# Side-chain swaps in a nanobody against a EutQ family protein

The target is an ethanolamine utilization EutQ family protein from Pseudomonadota, and the binder is a 120-residue nanobody. All structures and binding effects here are computed rather than measured.

Target sequence: MSSKPFQYKKQAIKDSQPSMNVAGVPAWLGDTFISADADKRICAGFFRLEKGNALNYSYDYEEMKIVVEGTFIISDDTGQKVTATVGDVLYFPSGSNIKFETPDHAIGFFCGQRVPL

Starting design: EVQLVESGGGLVQPGGSLTLSCAASGSISSLNVMAWYRQAPGKKRELVAGIYRDGRIFYMDSVKGRFTISRDNAKNSVYLQMNSLRAEDTAVYYCAAIYRRIGSSGDEYWGQGTLVTVSS

Backbone model:
Amino acid sequence: MSSKPFQYKKQAIKDSQPSMNVAGVPAWLGDTFISADADKRICAGFFRLEKGNALNYSYDYEEMKIVVEGTFIISDDTGQKVTATVGDVLYFPSGSNIKFETPDHAIGFFCGQRVPL
Amino acid sequence: EVQLVESGGGLVQPGGSLTLSCAASGSISSLNVMAWYRQAPGKKRELVAGIYRDGRIFYMDSVKGRFTISRDNAKNSVYLQMNSLRAEDTAVYYCAAIYRRIGSSGDEYWGQGTLVTVSS
Repeated sequence: MSSKPFQYKKQAIKDSQPSMNVAGVPAWLGDTFISADADKRICAGFFRLEKGNALNYSYDYEEMKIVVEGTFIISDDTGQKVTATVGDVLYFPSGSNIKFETPDHAIGFFCGQRVPL
Repeated sequence: EVQLVESGGGLVQPGGSLTLSCAASGSISSLNVMAWYRQAPGKKRELVAGIYRDGRIFYMDSVKGRFTISRDNAKNSVYLQMNSLRAEDTAVYYCAAIYRRIGSSGDEYWGQGTLVTVSS
């Protein structure tokens, strides 16, 4: 009886996300939920990319992502490149340098160990 | 550097109200989120509420409906109106300022805290 209730946002994939404000890059990202624990924090939400300039992103935290709509083309500075579609899961460890592209658009759901953005 | 000064803590009876204030000064041009955390005796520090520069607000379930966060951009201040206070709200309340950087876990700056005691 003293447990915490879970939280729910119906159809959160349809929520508008704020622009990432990266000049010339059509990218949006927002947190759907932010955990309360300041030491074991997770932030999760949706990332949208549209056709255009690539997003270059250097991780200094751990993040997992699943593709929930469209197609990402994802590469890193070790020479790896994948075409990721709905259901594909990615792990971006701290220290990785990632390029995100799409032939049309893409949406990913992420969960990362970081402060709210 | 960023300085954060909390005020408004004190002793209040259950069911009472308090307003906490946090004033930010210094290098605040890139400040993205101001948030309130609290730490009860013997507990871990936990997030309470936050407000983004663009006006988006979030609350943890434990305070939703009882606490209201607001921001005065002209004064670089954030406020936490706490109503219907309960004994379990007793804690040191900390203001935090969060800087947004692409690809970063973020930088956090903390105030020294203000004590709220809810007791009859």

Numbering runs sequentially along each chain, without an antibody scheme. Residues belong to the binder unless marked as the target's.

The starting nanobody uses its framework as well as its CDR loops. Framework residues R45 and L47 form backbone hydrogen bonds with target A38 and A36. In CDR2, Y52 rests against target L117, R56 against target P18, and F58 against target I34 and P116. In CDR3, G103, S104 and S105 hydrogen-bond along target Y57 and D60, while E108 forms a salt bridge with target R41. This design is the first lead, and each mutant is built from and compared with the current lead.

## 1. F58Y and S105W

Introduced into the binder, F58Y and S105W give a lower predicted affinity. Y58 gains a hydrogen bond to the backbone of target I34 but leaves target P116. W105 keeps serine's backbone bond to target D60 but loses target Y61, R114 and V115, and G103 loses its own bond to target D60. The indole may be too bulky here, though either swap could be responsible.

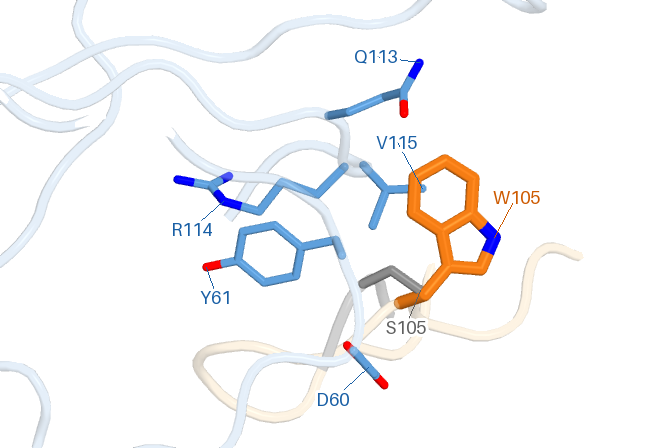
S105W beside target D60, Y61, R114 and V115, with the old side chain gray, the new one orange and target residues blue. These views use one predicted model apiece and draw its polar contacts as dashes; the text counts only contacts that most of the models share.

## 2. G103M and E108Y

G103M with E108Y appears to impair binding in the model. Methionine lies against target N56 and Y57 but gives up glycine's backbone hydrogen bonds. Tyrosine still touches target R41 and V115, yet has no charge for a salt bridge. R45 also loses its backbone bond to target A38, so the added packing probably fails to repay the lost polar contacts.

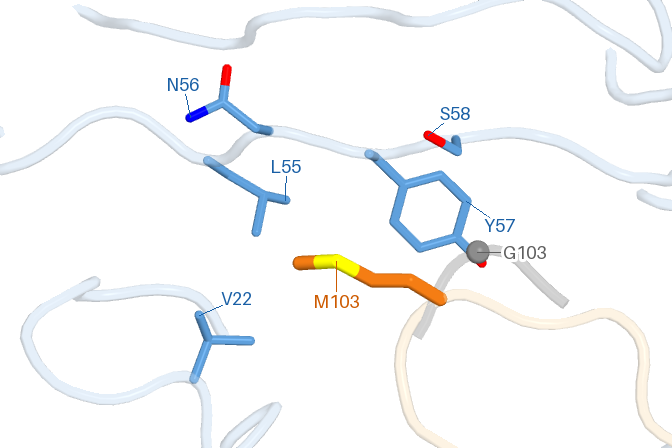
G103M near target V22, N56, Y57 and S58.

## 3. I102V and G106L

With I102V and G106L, the binder is predicted to grip the target about the same. The shorter valine lets go of target V22 and Y57, while leucine settles against target V115 and L117. G103 and S105 lose backbone bonds along target Y57 and D60. Gains and losses may cancel, and neither swap is kept.

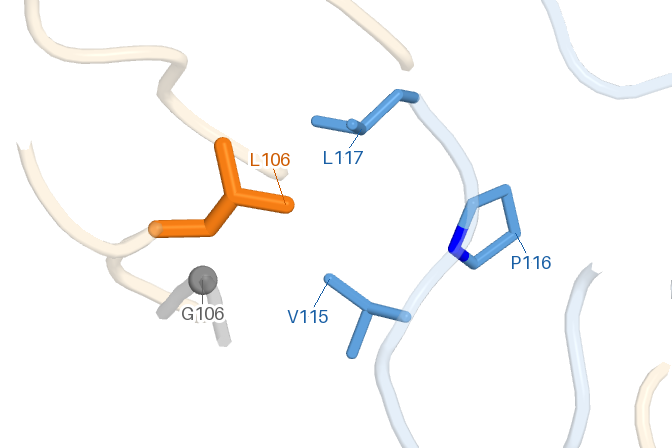
G106L beside target V115, P116 and L117.

## 4. R56Y and E108P

If the binder takes on R56Y and E108P, its engagement is expected to be severely impaired. The mutant cannot be placed reliably on the target, so its contacts are unknown. In the current lead, R56 touches target P18 and E108 pairs with target R41. Proline cannot supply that charge, and it also constrains the backbone.

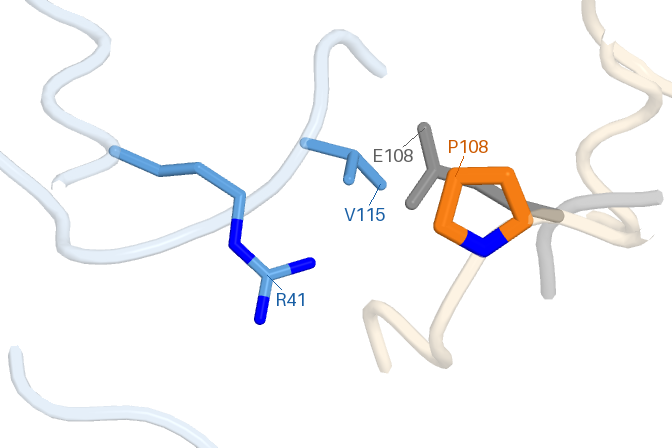
E108P with target R41 and V115.

## 5. Y52P and F58M

The short version for Y52P and F58M: much worse predicted binding. No dependable binding arrangement emerges. The swaps remove the aromatic rings that cover target I34, P116 and L117, and proline may also distort CDR2, but their effects cannot be separated.

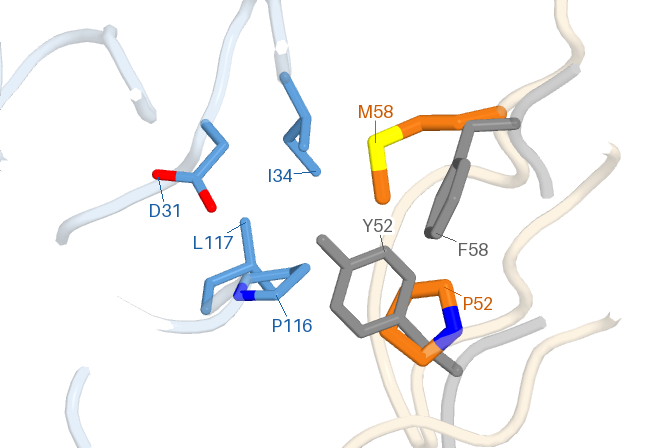
Y52P and F58M with target D31, I34, P116 and L117.

## 6. Y52F and D54N

Introduced together, Y52F and D54N compromise the computed affinity. Phenylalanine keeps the contact with target L117 and adds target P116, while position 54 only grazes target P18 before and after. The pair removes a hydroxyl and a negative charge, but the contacts do not explain the decline.

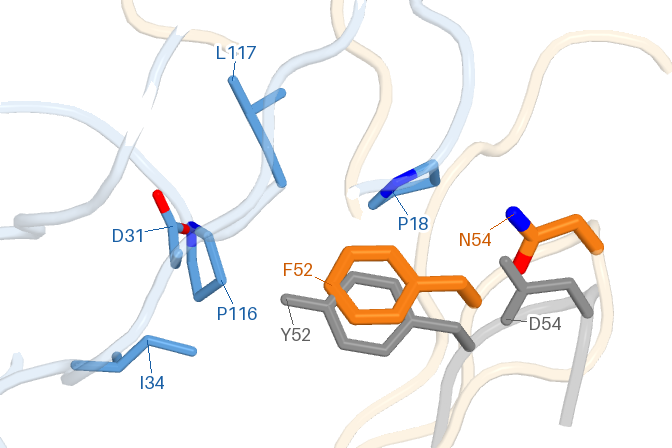
Y52F and D54N near target P18, P116 and L117.

## 7. G103N and S104K

G103N with S104K appears to improve modelled binding. Asparagine meets target V22 and N56, hydrogen-bonds to the latter's backbone, and pairs its own backbone with target S58. Lysine gives up serine's bond to target D60 and also leans on target S58. I102 loses its packing, while I98 gains target P116. The loop may fit better along this target strand, and both swaps enter the current lead.

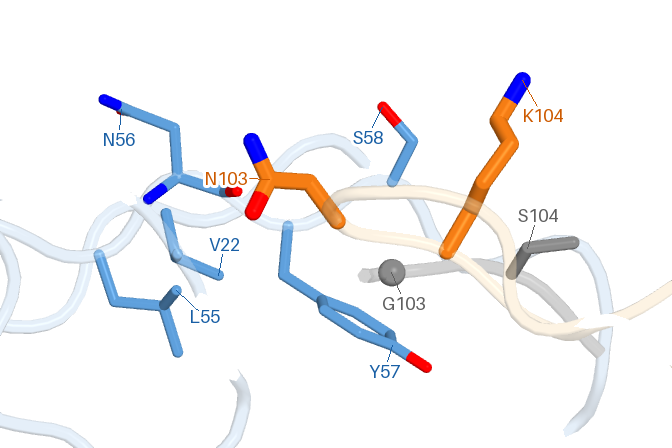
G103N and S104K near target V22, N56 and S58, with the old binder laid onto the new pose.

## 8. R56E and F58I

With R56E and F58I, the predicted grip is far worse, and the binder finds no convincing placement. Glutamate reverses the charge beside target P18, and isoleucine replaces the flat ring on target I34 with a branched chain. Either change could unsettle CDR2.

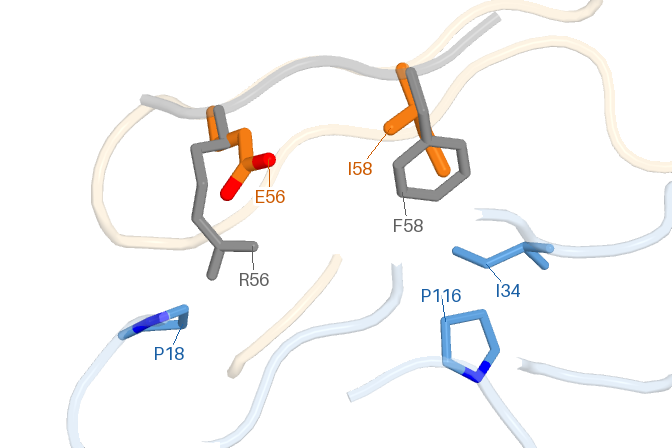
R56E and F58I with target P18, I34 and P116.

## 9. R56I

If the binder takes on R56I alone, its engagement is expected to fall sharply. No reliable complex is obtained, and this time a single swap is responsible. Arginine's modest contact with target P18 hardly explains such sensitivity, although its reach or charge may matter. A residue can be more important than its contacts suggest.

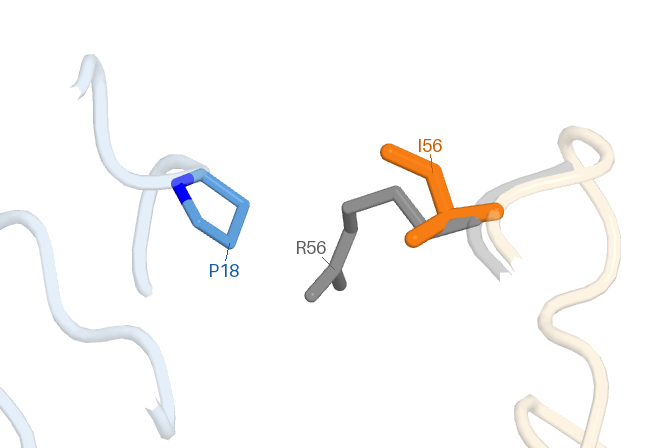
R56I beside target P18, with the mutant laid onto the earlier design's pose.

## 10. R56V and N103H

The short version for R56V and N103H: far weaker predicted binding, with no trustworthy geometry to inspect. Histidine may not reproduce asparagine's bond to the backbone of target N56. However, valine resembles the isoleucine just tried at position 56, so that swap could suffice to explain the loss.

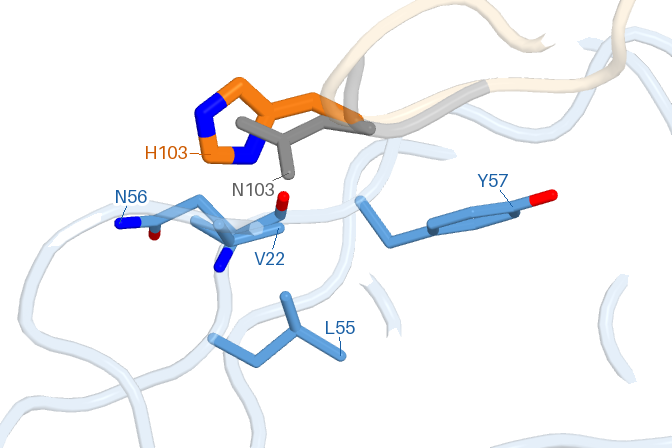
N103H with target V22, L55, N56 and Y57.

## 11. R100I and E108K

Introduced into the binder, R100I and E108K greatly reduce the computed affinity and leave its placement uncertain. In the current lead, R100 hydrogen-bonds to the backbone of target M20, which an isoleucine side chain cannot do. Lysine at 108 would face target R41 with a like charge, plausibly turning attraction into repulsion.

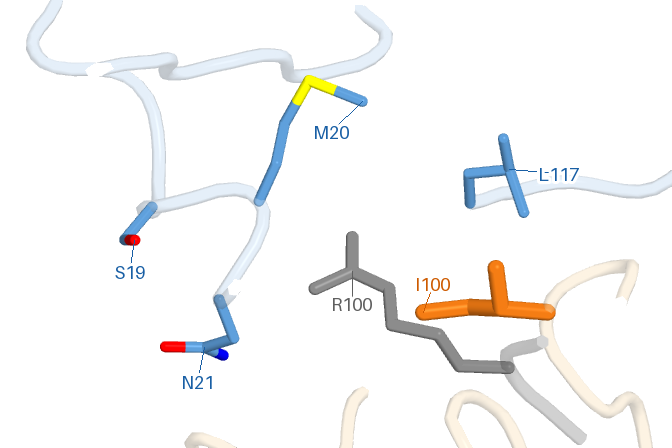
R100I near target S19, M20, N21 and L117, with the mutant laid onto the earlier design's pose.

## 12. Y52Q

Y52Q appears to impair predicted binding. Like tyrosine in the current lead, glutamine touches target L117 and hydrogen-bonds to its backbone. Elsewhere, R56 trades target P18 for bonds to target Q17 and D31, while M60 and D61 lose target A36 and Q7. The tyrosine ring may help seat the wider interface in a way the hydrogen bond alone cannot.

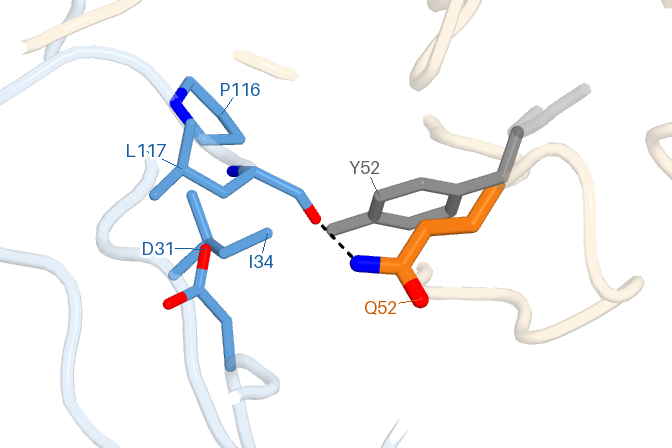
Y52Q with target D31, I34, P116 and L117.

## 13. N103I and S105R

With N103I and S105R, the binder grips the target worse in the model. Isoleucine only brushes the strand where asparagine bonds to target N56 and S58. Arginine loses serine's contact with target Y61 and scarcely reaches target D60, despite their opposite charges. Y37 also loses a hydrogen bond to target R41, so several losses may add up.

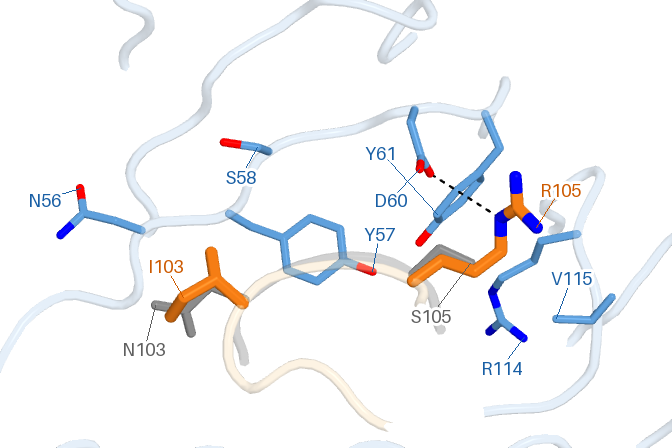
N103I and S105R near target N56, S58, D60 and Y61.

## 14. Y99T and S105G

If the binder takes on Y99T and S105G, its engagement is predicted to be enhanced. Position 99 has no stable target contact either way. Glycine only skims target Y61, where serine packs, but the neighbouring K104 gains a backbone bond to target Y57. Added flexibility may let the loop settle, although an indirect effect of T99 is possible. Both swaps join the current lead.

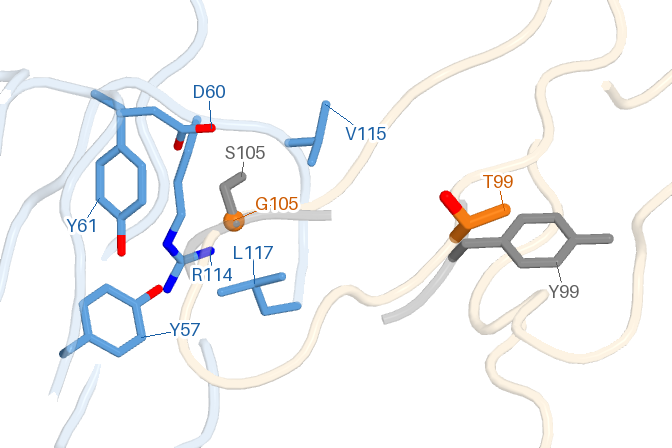
Y99T and S105G with target Y57, D60, Y61 and L117.

## 15. R56L and N103Q

The short version for R56L and N103Q: much worse computed binding. Glutamine keeps asparagine's contacts, adding packing on target Y57 and a bond to the backbone of target N56. Leucine loses target P18, and F58 slips off target P116. Given the R56I result, losing arginine is the likelier cause.

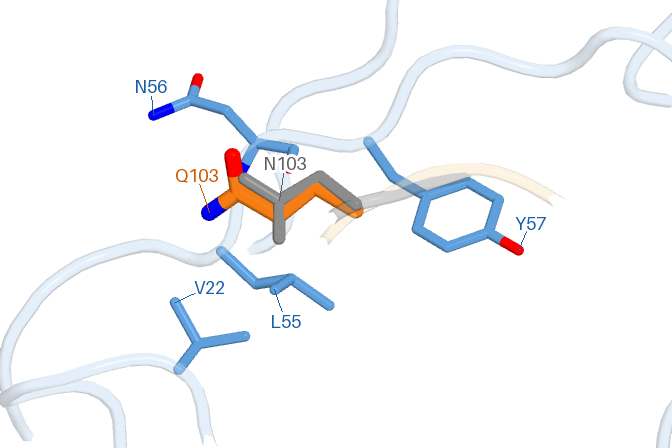
N103Q with target V22, L55, N56 and Y57.

## 16. K104G

Introduced alone, K104G improves the predicted affinity. Glycine keeps the backbone bond to target Y57, and N103 loses its touch on target V22, so the contacts do not explain the gain. Lysine's side chain has no steady partner by this stage, and removing it may ease the loop's turn. The swap is carried into the current lead.

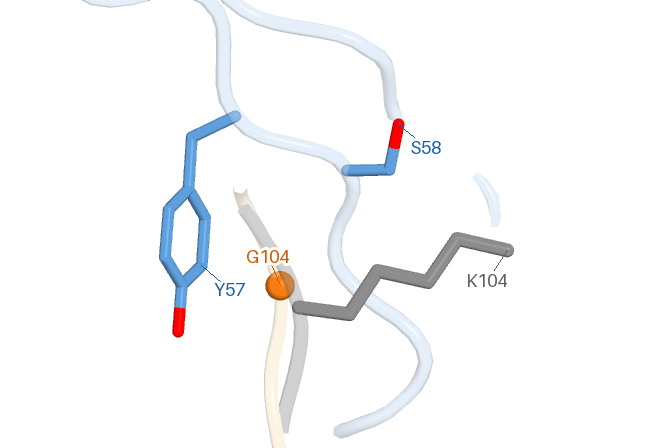
K104G beside target Y57 and S58.

## 17. N103P and G105R

N103P with G105R appears to weaken modelled binding. Proline keeps the backbone bond to target S58 and shifts its packing from target N56 to Y57. Arginine lies against target S58 and D60, but R101 loses a salt bridge to that aspartate, and G104 loses its bond to target Y57. A stiffer, more crowded loop may be the cause.

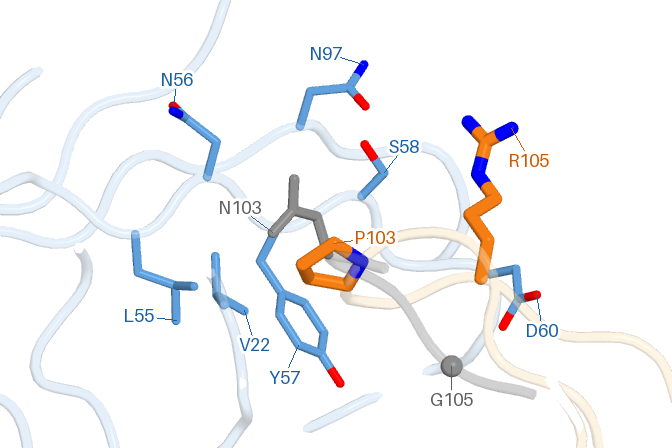
N103P and G105R near target N56, Y57, S58 and D60.

## 18. G104Y and G105W

With G104Y and G105W, the binder is expected to grip the target far worse. Tryptophan reaches target Y61, R114, V115 and L117, but tyrosine loses the backbone bond to target Y57. R101 also loses its salt bridge to target D60, and I98 leaves target P116. The large rings probably displace the loop at a cost their packing cannot cover.

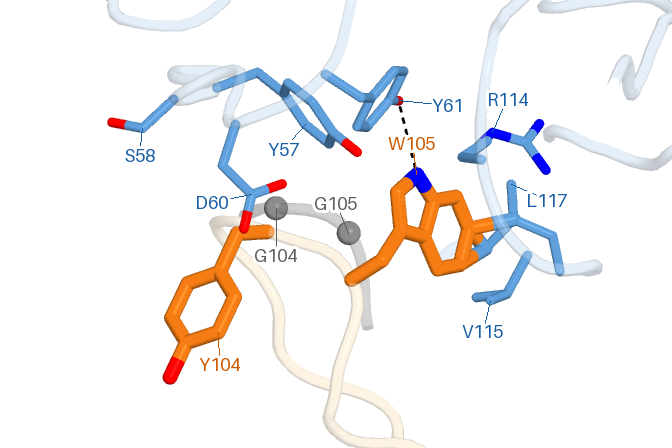
G104Y and G105W near target Y57, D60, Y61, V115 and L117.

## The final design

The best design overall is mutant 16, which carries Y99T, G103N, S104G and S105G relative to the start. Its predicted binding is far better than the starting design's, and its interface is modelled with moderate confidence.

Final sequence: EVQLVESGGGLVQPGGSLTLSCAASGSISSLNVMAWYRQAPGKKRELVAGIYRDGRIFYMDSVKGRFTISRDNAKNSVYLQMNSLRAEDTAVYYCAAITRRINGGGDEYWGQGTLVTVSS

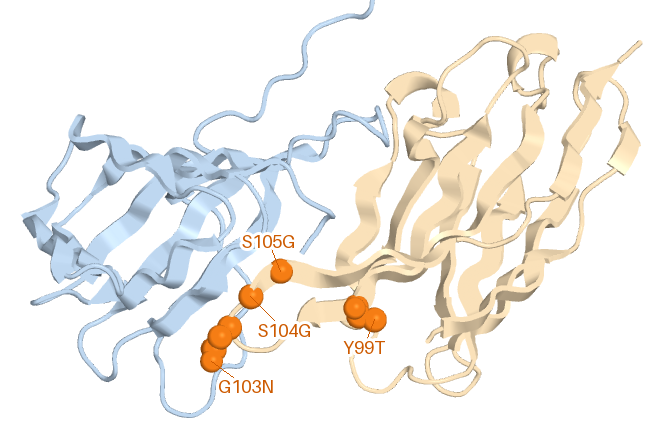
The final complex, with the target pale blue, the binder pale orange and side chains that differ from the start as orange spheres.

## What this target wants from a binder

The predictions favor a binder that combines backbone hydrogen bonds, nonpolar packing and matched charges. The framework, which no swap tests, holds target A36 and A38 through the backbones of L47 and R45, while K44 and E46 form salt bridges with target D37 and K4.

In CDR2, they favor arginine at 56 beside target P18, since every mutant lacking it fares far worse. Tyrosine at 52 offers target L117 both a ring and a hydrogen bond. Phenylalanine at 58 covers target I34 and P116, though it is only replaced in paired swaps.

In CDR3, they favor asparagine at 103 against target N56 and S58, followed by glycines at 104 and 105, with only the glycine at 104 tested alone. Positive R101 suits target D60, and negative E108 suits target R41. The changes to avoid, judging mostly from paired swaps, are replacing R56 or Y52, removing the acid at 108, and putting bulky residues at 105. Extra packing is not favored when it costs the loop its backbone bonds or salt bridges.